Researcher: Which surface of the target does the binder cover? The target is AcpK, a polyketide biosynthesis acyl carrier protein from Bacillus subtilis, and the binder is an antibody Fv.

Target: MDKQRIFEVLITNICEVLPELDGHRFEPEDQLVELGADSVDRAEIITMVLEDLSLKIPRIELSGVKNIGELAEVLYDKVQSA

Starting binder: VH: QVQLVQSGAEVKKPGSSVKVSCKASGGTYIVKAISWVRQAPGQGLEWMGWINPFNGNTNYAQKFQGRVIITADESSNTAYMELNSLKSEDTAVYYCAKLQLFRSKTSGPGSQRIAGIWGQGTMVTVSS VL: DIVLTQTPLSLPVSLGDQASISCRSSQSLLHSNGNNLLHWYLQKPGQSPKLLIYKASNRQSGVPDRFSGSGSGTDFTLKISRVEAEDLGVYFCSQNLDKYRETFGAGTKLELK

Predicted starting complex, target first:
């Protein structure tokens, strides 16, 4: 699974939780908080992304990322290690 | 707004197979979590199975285990349901449905998905 | 599997009547996240099912407020305060307490007397 597909999985789940973002042009610099995701929304997005990628890791391993681009890169690294 | 468009009606002989397609359109991203439900004439709704198109994971109702194969092609945003070894009892309208997230502000993460968008249905008739 | 029992199976009404449909579950549908995972659909003649009520009491977008859902645990009710012609059809309850598995009630046909 390449980085572009992981970014698409991430975008899909963002739009599932925040449907008002349908049609938004996502950039790697976008931050979930600034897109309107509260802490419950962010936890939901991450949980669903981990399920879609078949990753069985605690959400805390994804903490500390600044934006969705960094999140996608961490997810890519985790998928490669699995 | 996402819409699910299914392939056209089919007439099949007993012992054959049918493959019904369900194409998602009208959104800007991949539709995930597709389920399949059928309805025999004059009967109720019968859940057949579900797929996650990103990882290919499926769950099938016990009644259809071994006869149903649900697949997805994320590049075309299309899900498929194949039912093998058809019998006259398999005559039904076959629906696909998108399982949508319906959140409650008072609930924590882990909200369940509910079939909120349905395809138009595909009539499959099995007759000799 | 969880069994859903709908009553009545047929409900003849006059337009303007109040209607009430029951769905009883063989086990509690209250999930640990606080949600009752019982949903209501309407299937009009010749159409696919449409979601009306989700999680026992929440109306889907575009559903008139004459529809209301109530109940918790094992006993659930759908009420229509004033039946209109567009409300005729078959009503199904469903549950998805197991995340990937779903069962449906047998349906209640709302029809004119």
């Amino acid at each position: 699974m390449d980085k572009q597909r992981i970014f698409e999985v991430l975008i899909t789940n963002i739009c599932e939780v925040l449907p008002e973002l349908d049609g938004h042009r996502f950039e790697p610099e976008d931050q979930l908080v600034e897109l309107g995701a509260d802490s419950v929304d962010r936890a939901e997005i991450i949980t669903m992304v981990l399920e879609d990628l078949s990753l069985k890791i605690p959400r805390i391993e994804l903490s500390g990322v600044k934006n969705i681009g960094e999140l996608a890169e961490v997810l890519y690294d985790k998928v490669q290690s699995a | 707004q996402v819409q699910l468009v299914q392939s056209g009606a089919e007439v099949k002989k007993p012992g054959s197979s049918v493959k019904v397609s369900c194409k998602a359109s009208g959104g800007t991203y991949i539709v995930k979590a597709i389920s399949w439900v059928r309805q025999a004439p004059g009967q109720g709704l019968e859940w057949m199975g579900w797929i996650n198109p990103f990882n290919g994971n499926t769950n099938y109702a016990q009644k259809f285990q071994g006869r149903v194969i649900i697949t997805a092609d994320e590049s075309s945003n299309t899900a498929y349901m194949e039912l093998n070894s058809l019998k006259s009892e398999d005559t039904a309208v076959y629906y696909c449905a998108k399982l949508q997230l319906f959140r409650s502000k008072t609930s924590g993460p882990g909200s369940q998905r509910i079939a909120g968008i349905w395809g138009q249905g595909t009539m499959v008739t099995v007759s000799s | 599997d969880i069994v859903l029992t709908q009553t009545p199976l047929s409900l003849p009404v006059s337009l303007g009547d109040q209607a009430s449909i029951s769905c009883r579950s063989s086990q509690s549908l209250l999930h640990s996240n606080g949600n009752n995972l019982l949903h209501w659909y309407l299937q009009k003649p010749g159409q696919s099912p449409k979601l009306l009520i989700y999680k026992a009491s929440n109306r889907q977008s575009g559903v008139p407020d004459r529809f209301s859902g109530s109940g918790s645990g094992t006993d659930f009710t759908l009420k229509i305060s004033r039946v209109e012609a567009e409300d005729l059809g078959v009503y199904f309850c469903s549950q998805n307490l197991d995340k990937y598995r779903e069962t449906f009630g047998a349906g209640t046909k709302l029809e004119l007397k």

Modeller: A largely helical, acidic face, where target Glu16, Asp41, Glu44, Glu51 and Asp52 lie among the nonpolar Val9, Val17 and Met48. All structures and binding effects here are computed, and none is measured. Numbering runs sequentially along each chain, not by an antibody scheme. Each variant is compared with the reference, the best design so far.

Researcher: What does heavy Arg103Trp do? This CDR-H3 arginine touches target Val17 and forms a salt bridge with Asp41.

Modeller: Predicted binding is essentially unchanged, so the reference stays. The tryptophan lies against target Val17, Val40 and Glu44 and hydrogen-bonds to Asp41, while heavy Lys105 pairs with target Asp38 and Asp41. These contacts may offset the lost bridge.

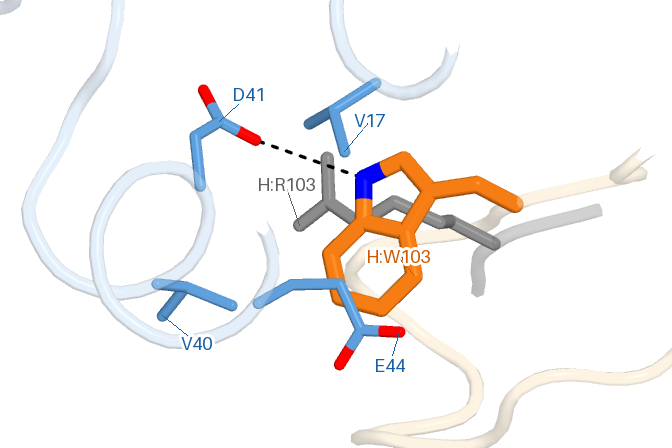
Heavy Arg103Trp beside target Val17, Val40, Asp41 and Glu44, with the old side chain gray, the new one orange and the target blue. Only one of the repeated predictions is pictured each time, with dashes for its possible hydrogen bonds; only those that persist from model to model count as bonds in the text.

Researcher: And heavy Tyr29Arg/Asn52Trp/Asn55Ser? Tyr29 in CDR-H1 rests on target Thr12 and Cys15. In CDR-H2, Asn52 hydrogen-bonds to target Asp52, and Asn55 to the backbone of target Glu51 and Asp52.

Modeller: A large predicted loss. The arginine pairs with target Glu8, the tryptophan meets Glu51 and Asp52, and the serine bonds to Ser54. Heavy Phe54 loses target Asp52, and light Lys99 its bridge to target Glu51. The new contacts apparently cannot replace the old.

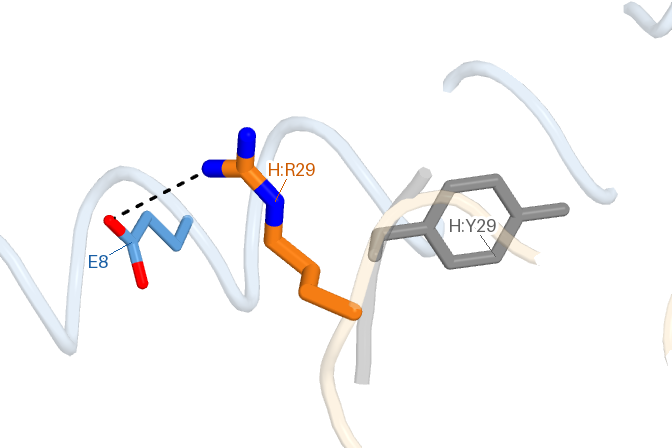
Heavy Tyr29Arg near target Glu8, with the old binder laid onto the new pose.

Researcher: What about heavy Asn52Phe/Leu101His/Ser111Lys? Asn52 bonds to target Asp52. In CDR-H3, Leu101 contacts target Val17 and Met48, and Ser111's backbone bonds to target Glu44.

Modeller: This is expected to hurt badly. No reliable pose emerges, so contacts cannot explain it.

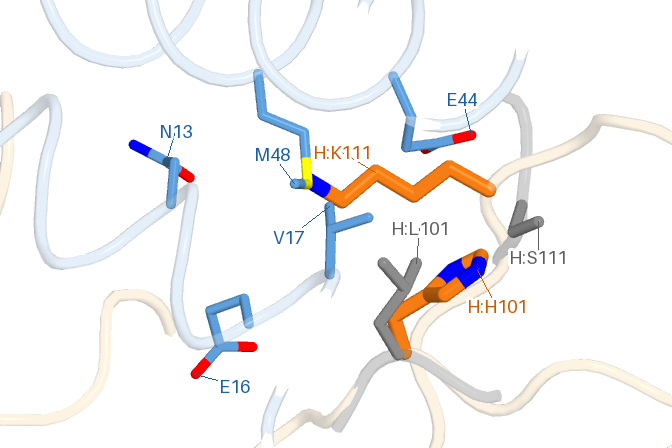
Heavy Leu101His/Ser111Lys laid onto the earlier pose, near target Val17, Glu44 and Met48.

Researcher: Heavy Gly27Arg/Phe54Lys/Leu99Met? Gly27 in CDR-H1 has no lasting contact, and Leu99 in CDR-H3 grazes target Glu16. Phe54 covers target Val9, Thr12 and Asp52, its backbone bonding to Arg5.

Modeller: It is predicted to impair binding severely, and its placement is uncertain. Replacing a ring with a charge beside target Val9 could be costly, but that swap is not isolated.

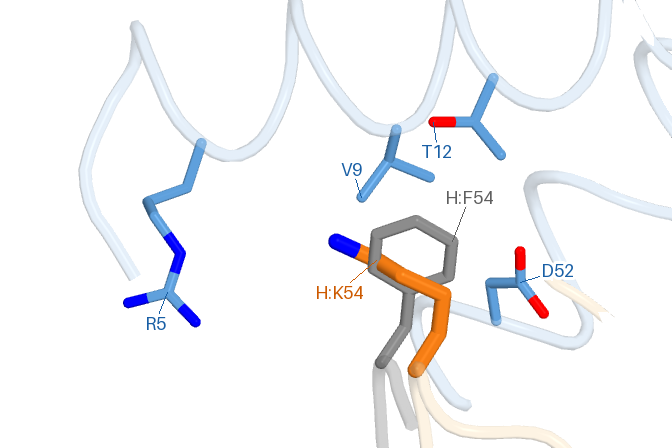
Heavy Phe54Lys with target Arg5, Val9, Thr12 and Asp52.

Researcher: How does heavy Thr28Asn/Lys32Arg/Arg113Phe fare? In CDR-H1, Thr28 brushes target Asp22 and Gly23, while Lys32 touches target Thr12, bonds to Asn13 and pairs with Asp52. Arg113 in CDR-H3 pairs with target Glu16.

Modeller: A predicted gain, and it becomes the reference. Heavy Asn28 bonds through its backbone to target Asp22. Heavy Arg32 bridges both target Glu51 and Asp52, keeps Asn13 and reaches Met48. Heavy Phe113 lies against target Glu16 and Met48. Arginine's broad charged tip and better cover of the methionine plausibly contribute, though no swap alone can claim the credit.

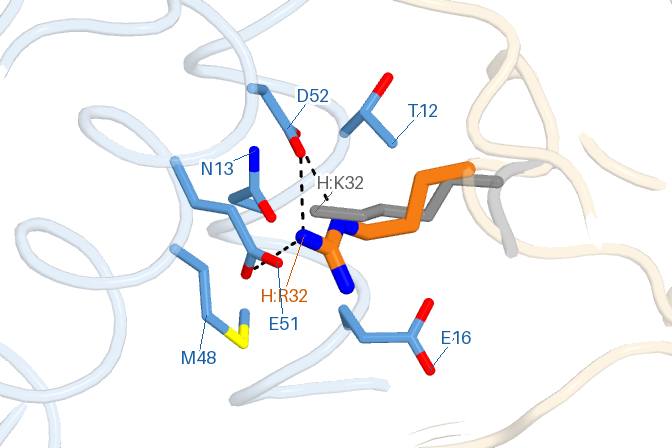
Heavy Lys32Arg among target Asn13, Met48, Glu51 and Asp52.

Researcher: From there, heavy Tyr29Trp/Arg32Leu/Asn55Gly? Tyr29 sits on target Thr12 and Cys15, Arg32 has those bridges, and Asn55 bonds to target Glu51's backbone.

Modeller: The predicted loss is large, with no dependable pose. Leucine cannot pair with acids, which may be part of it.

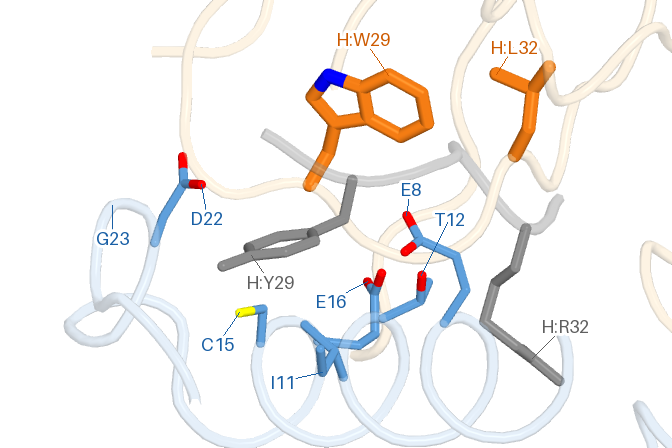
Heavy Arg32Leu/Tyr29Trp laid onto the earlier pose, near target Thr12, Cys15 and Glu16.

Researcher: Heavy Gly110Glu? This CDR-H3 glycine has no persistent contact in the reference.

Modeller: No appreciable change is predicted, and the glycine stays. The glutamate only skims target Glu44, perhaps too lightly for the like charges to matter.

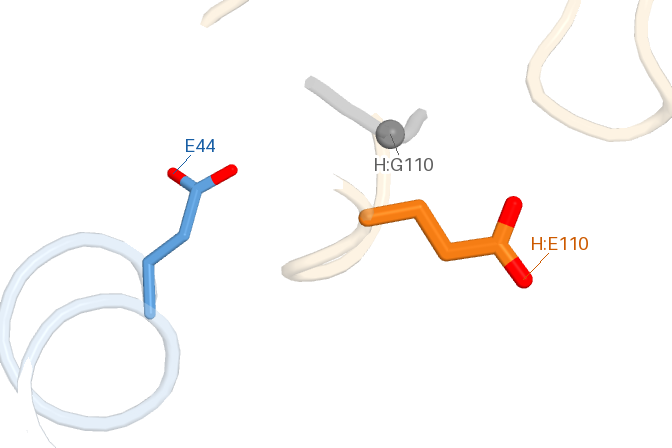
Heavy Gly110Glu beside target Glu44.

Researcher: Heavy Tyr29Leu/Asn52Pro/Pro53Gly? Tyr29 contacts target Thr12 and Cys15, Asn52 bonds to target Asp52, and Pro53 just reaches target Arg5.

Modeller: It is expected to hurt greatly, and the binder finds no clear placement. Moving a proline might reshape CDR-H2, but no contacts are available to confirm that.

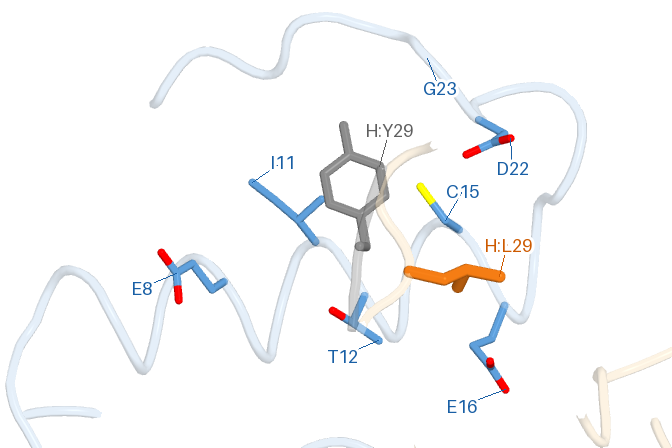
Heavy Tyr29Leu near target Ile11, Thr12, Cys15 and Asp22.

Researcher: And heavy Arg32Lys/Arg103Lys/Ser104Glu? Arg32 bridges target Glu51 and Asp52, Arg103 now bridges target Asp41 and Glu44, and Ser104 has no regular contact.

Modeller: This is predicted to impair binding. Heavy Lys32 keeps target Asp52 but loses Glu51 and Met48. Heavy Lys103 keeps target Asp41 and meets Val17, but loses Glu44. The new glutamate stays clear of the target. Lysine seems less able than arginine to span neighbouring acids.

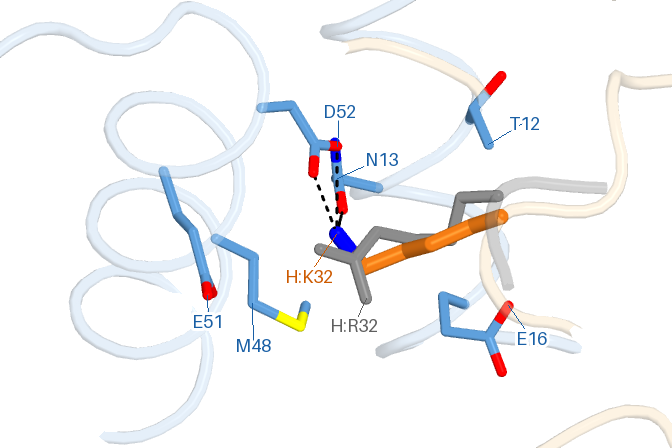
Heavy Arg32Lys among target Asn13, Met48, Glu51 and Asp52.

Researcher: What about heavy Asn52Leu alone, where the asparagine bonds to target Asp52?

Modeller: It is predicted to improve binding and becomes the reference. The leucine rests against target Glu51. Heavy Arg32 adds a bond to target Met48's backbone and closer contact with Asp52, and heavy Tyr29 reaches target Asp22, although heavy Leu101 leaves target Met48. Better seating of the neighbours probably outweighs the lost hydrogen bond.

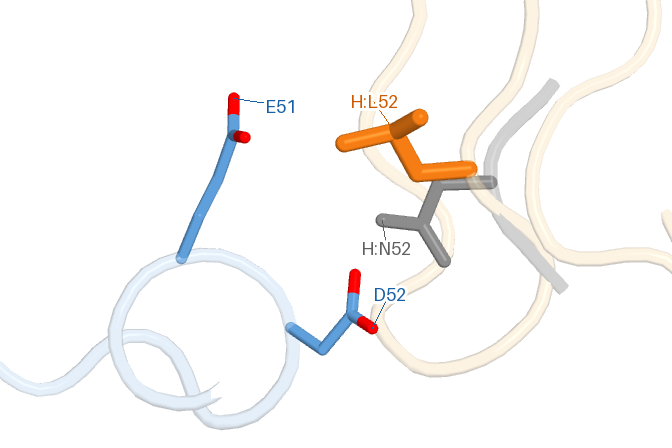
Heavy Asn52Leu beside target Glu51 and Asp52.

Researcher: Heavy Arg32Tyr/Asn55Phe/Ser111Gly? Arg32 holds target Asn13, Met48, Glu51 and Asp52. Asn55 meets target Glu51 and Asp52, and Ser111 bonds to target Glu44.

Modeller: A large predicted loss, in a different pose. The tyrosine lands on target Ala43 and Glu44, the phenylalanine on Arg42 and Ala43, and the glycine makes no stable contact. The removed polar groups likely helped fix the binder's position.

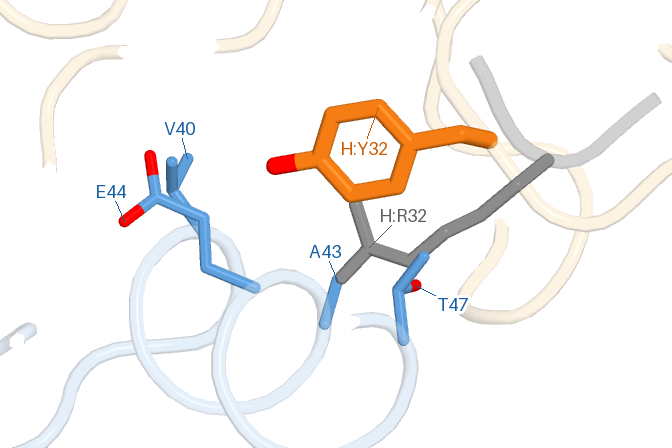
Heavy Arg32Tyr near target Ala43 and Glu44, with the old binder laid onto the new pose.

Researcher: Heavy Phe54Tyr/Ser111Phe with light Tyr100Ile? Phe54 covers target Val9, Thr12 and Asp52, and Ser111 bonds to target Glu44. Tyr100, in CDR-L3, touches and hydrogen-bonds to target Glu51.

Modeller: Together they are expected to hurt substantially. Heavy Tyr54 moves to target Glu51, heavy Phe111 meets target Thr47 and Met48, and light Ile100 loses touch. CDR-H1 also releases target Asp22, suggesting a disturbance that spreads across the interface.

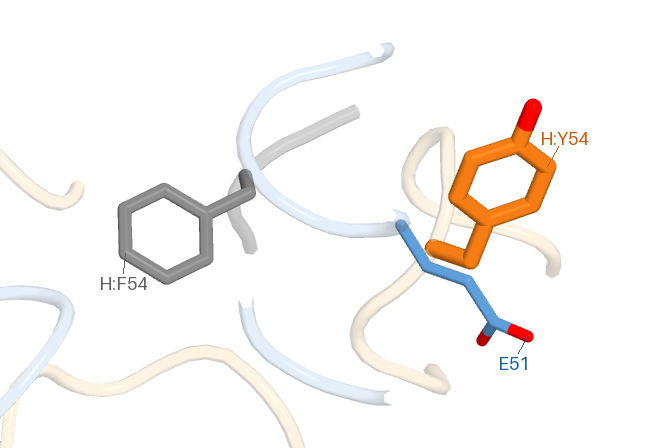
Heavy Phe54Tyr near target Glu51, with the old binder laid onto the new pose.

Researcher: Heavy Asn28Asp/Asn55Ala/Leu101Thr? Asn28 bonds to target Asp22, Asn55 to target Glu51's backbone, and Leu101 lies on target Glu16 and Val17.

Modeller: The predicted loss is severe, and the binder sits differently. The aspartate grazes target Lys56, the alanine grazes Arg59, and the threonine meets Thr47, Met48 and Glu51. Repulsion from target Asp22 is one possible cause.

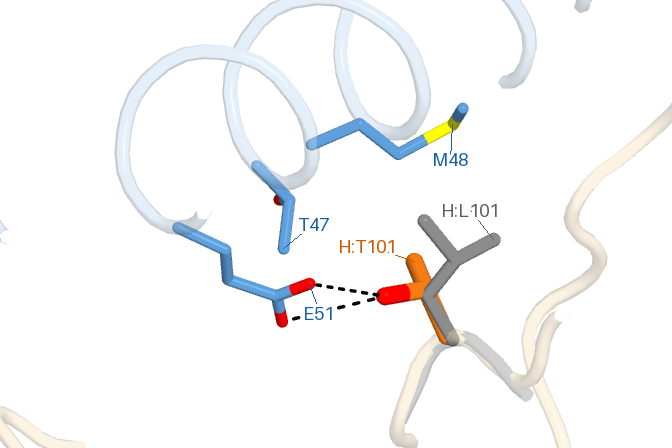
Heavy Leu101Thr near target Thr47, Met48 and Glu51, with the old binder laid onto the new pose.

Researcher: Heavy Gly110Ser? The glycine now brushes target Glu44.

Modeller: Predicted binding holds level, so the reference stands. The serine's backbone bonds to target Glu44, apparently adding little at an acid that is already engaged.

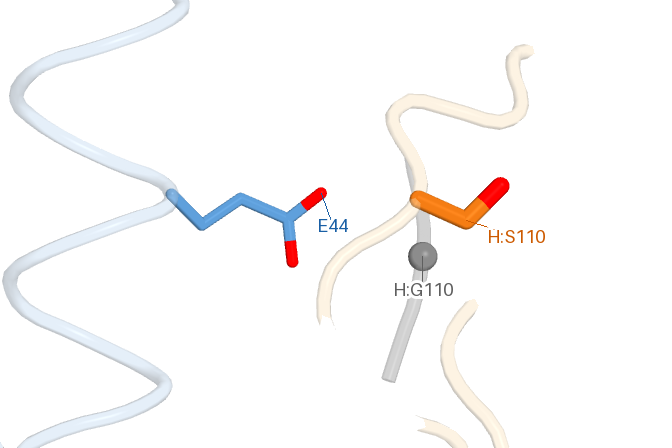
Heavy Gly110Ser beside target Glu44.

Researcher: Heavy Arg32Lys/Leu52Asn/Phe54Leu? Arg32 spans target Asn13, Met48, Glu51 and Asp52, Leu52 touches target Glu51, and Phe54 covers target Val9, Thr12 and Asp52.

Modeller: That is expected to hurt. Heavy Lys32 again loses target Glu51 and Met48, heavy Asn52 regains its bond to target Asp52, and heavy Leu54 keeps target Val9 and Thr12 but not Asp52. Undoing earlier swaps may account for the decline, so the leucine's own effect is unclear.

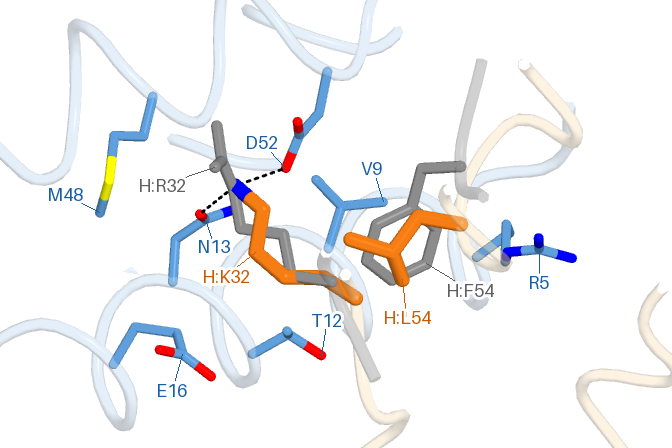
Heavy Arg32Lys/Phe54Leu with target Val9, Thr12, Met48 and Asp52.

Researcher: And heavy Tyr29Phe? The tyrosine now lies across target Ile11, Thr12, Cys15 and Asp22.

Modeller: It is predicted to impair binding sharply. The pose shifts, the phenylalanine has no lasting contact, heavy Asn28 loses target Asp22, and heavy Arg32 loses target Met48. Only a hydroxyl is removed, and it has no evident hydrogen bond to the target, so the contacts do not explain the size of the effect.

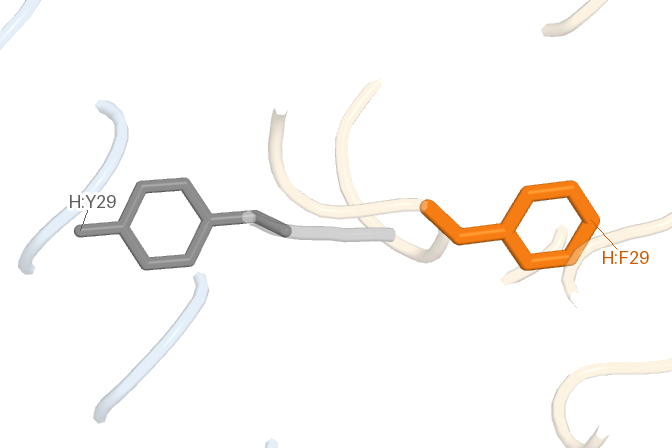
Heavy Tyr29Phe, with the old binder laid onto the new pose and no target residue close enough to draw.

Researcher: Which design comes out best overall?

Modeller: The one carrying heavy Thr28Asn/Lys32Arg/Asn52Leu/Arg113Phe, a large predicted gain over the start with a confidently modelled interface.

Final binder: VH: QVQLVQSGAEVKKPGSSVKVSCKASGGNYIVRAISWVRQAPGQGLEWMGWILPFNGNTNYAQKFQGRVIITADESSNTAYMELNSLKSEDTAVYYCAKLQLFRSKTSGPGSQFIAGIWGQGTMVTVSS VL: DIVLTQTPLSLPVSLGDQASISCRSSQSLLHSNGNNLLHWYLQKPGQSPKLLIYKASNRQSGVPDRFSGSGSGTDFTLKISRVEAEDLGVYFCSQNLDKYRETFGAGTKLELK

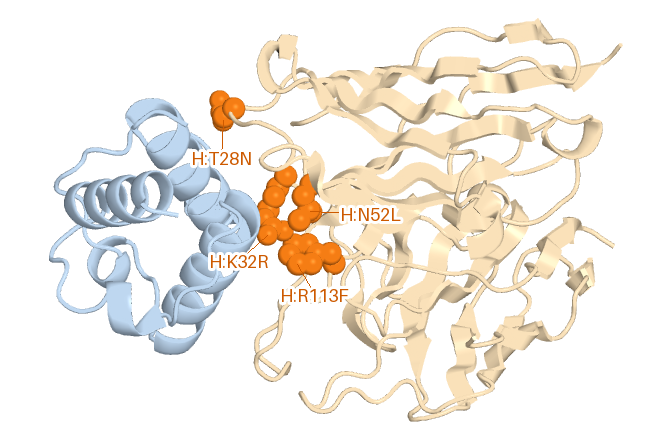
The whole final complex, with the target pale blue, the binder pale orange and the side chains that differ from the start as orange spheres.

Researcher: So what does this target want from a binder?

Modeller: The predictions favor positive and polar groups at its acids, with nonpolar cover between them. The clearest single-swap evidence supports tyrosine at heavy 29 and leucine over asparagine at heavy 52.

Combined swaps point, less firmly, to arginine at heavy 32 for target Glu51 and Asp52, and to nonpolar heavy Phe54, Leu101 and Phe113 over target Val9, Val17 and Met48 respectively. They also support keeping the hydrogen bonds of heavy Asn28, Asn55 and Ser111 and light Tyr100. Heavy 103 tolerates tryptophan in the starting design, and heavy 110 accepts serine or glutamate without predicted benefit.

The things to avoid are replacing heavy Tyr29, even with phenylalanine, giving up heavy Arg32, and stripping several polar anchors at once.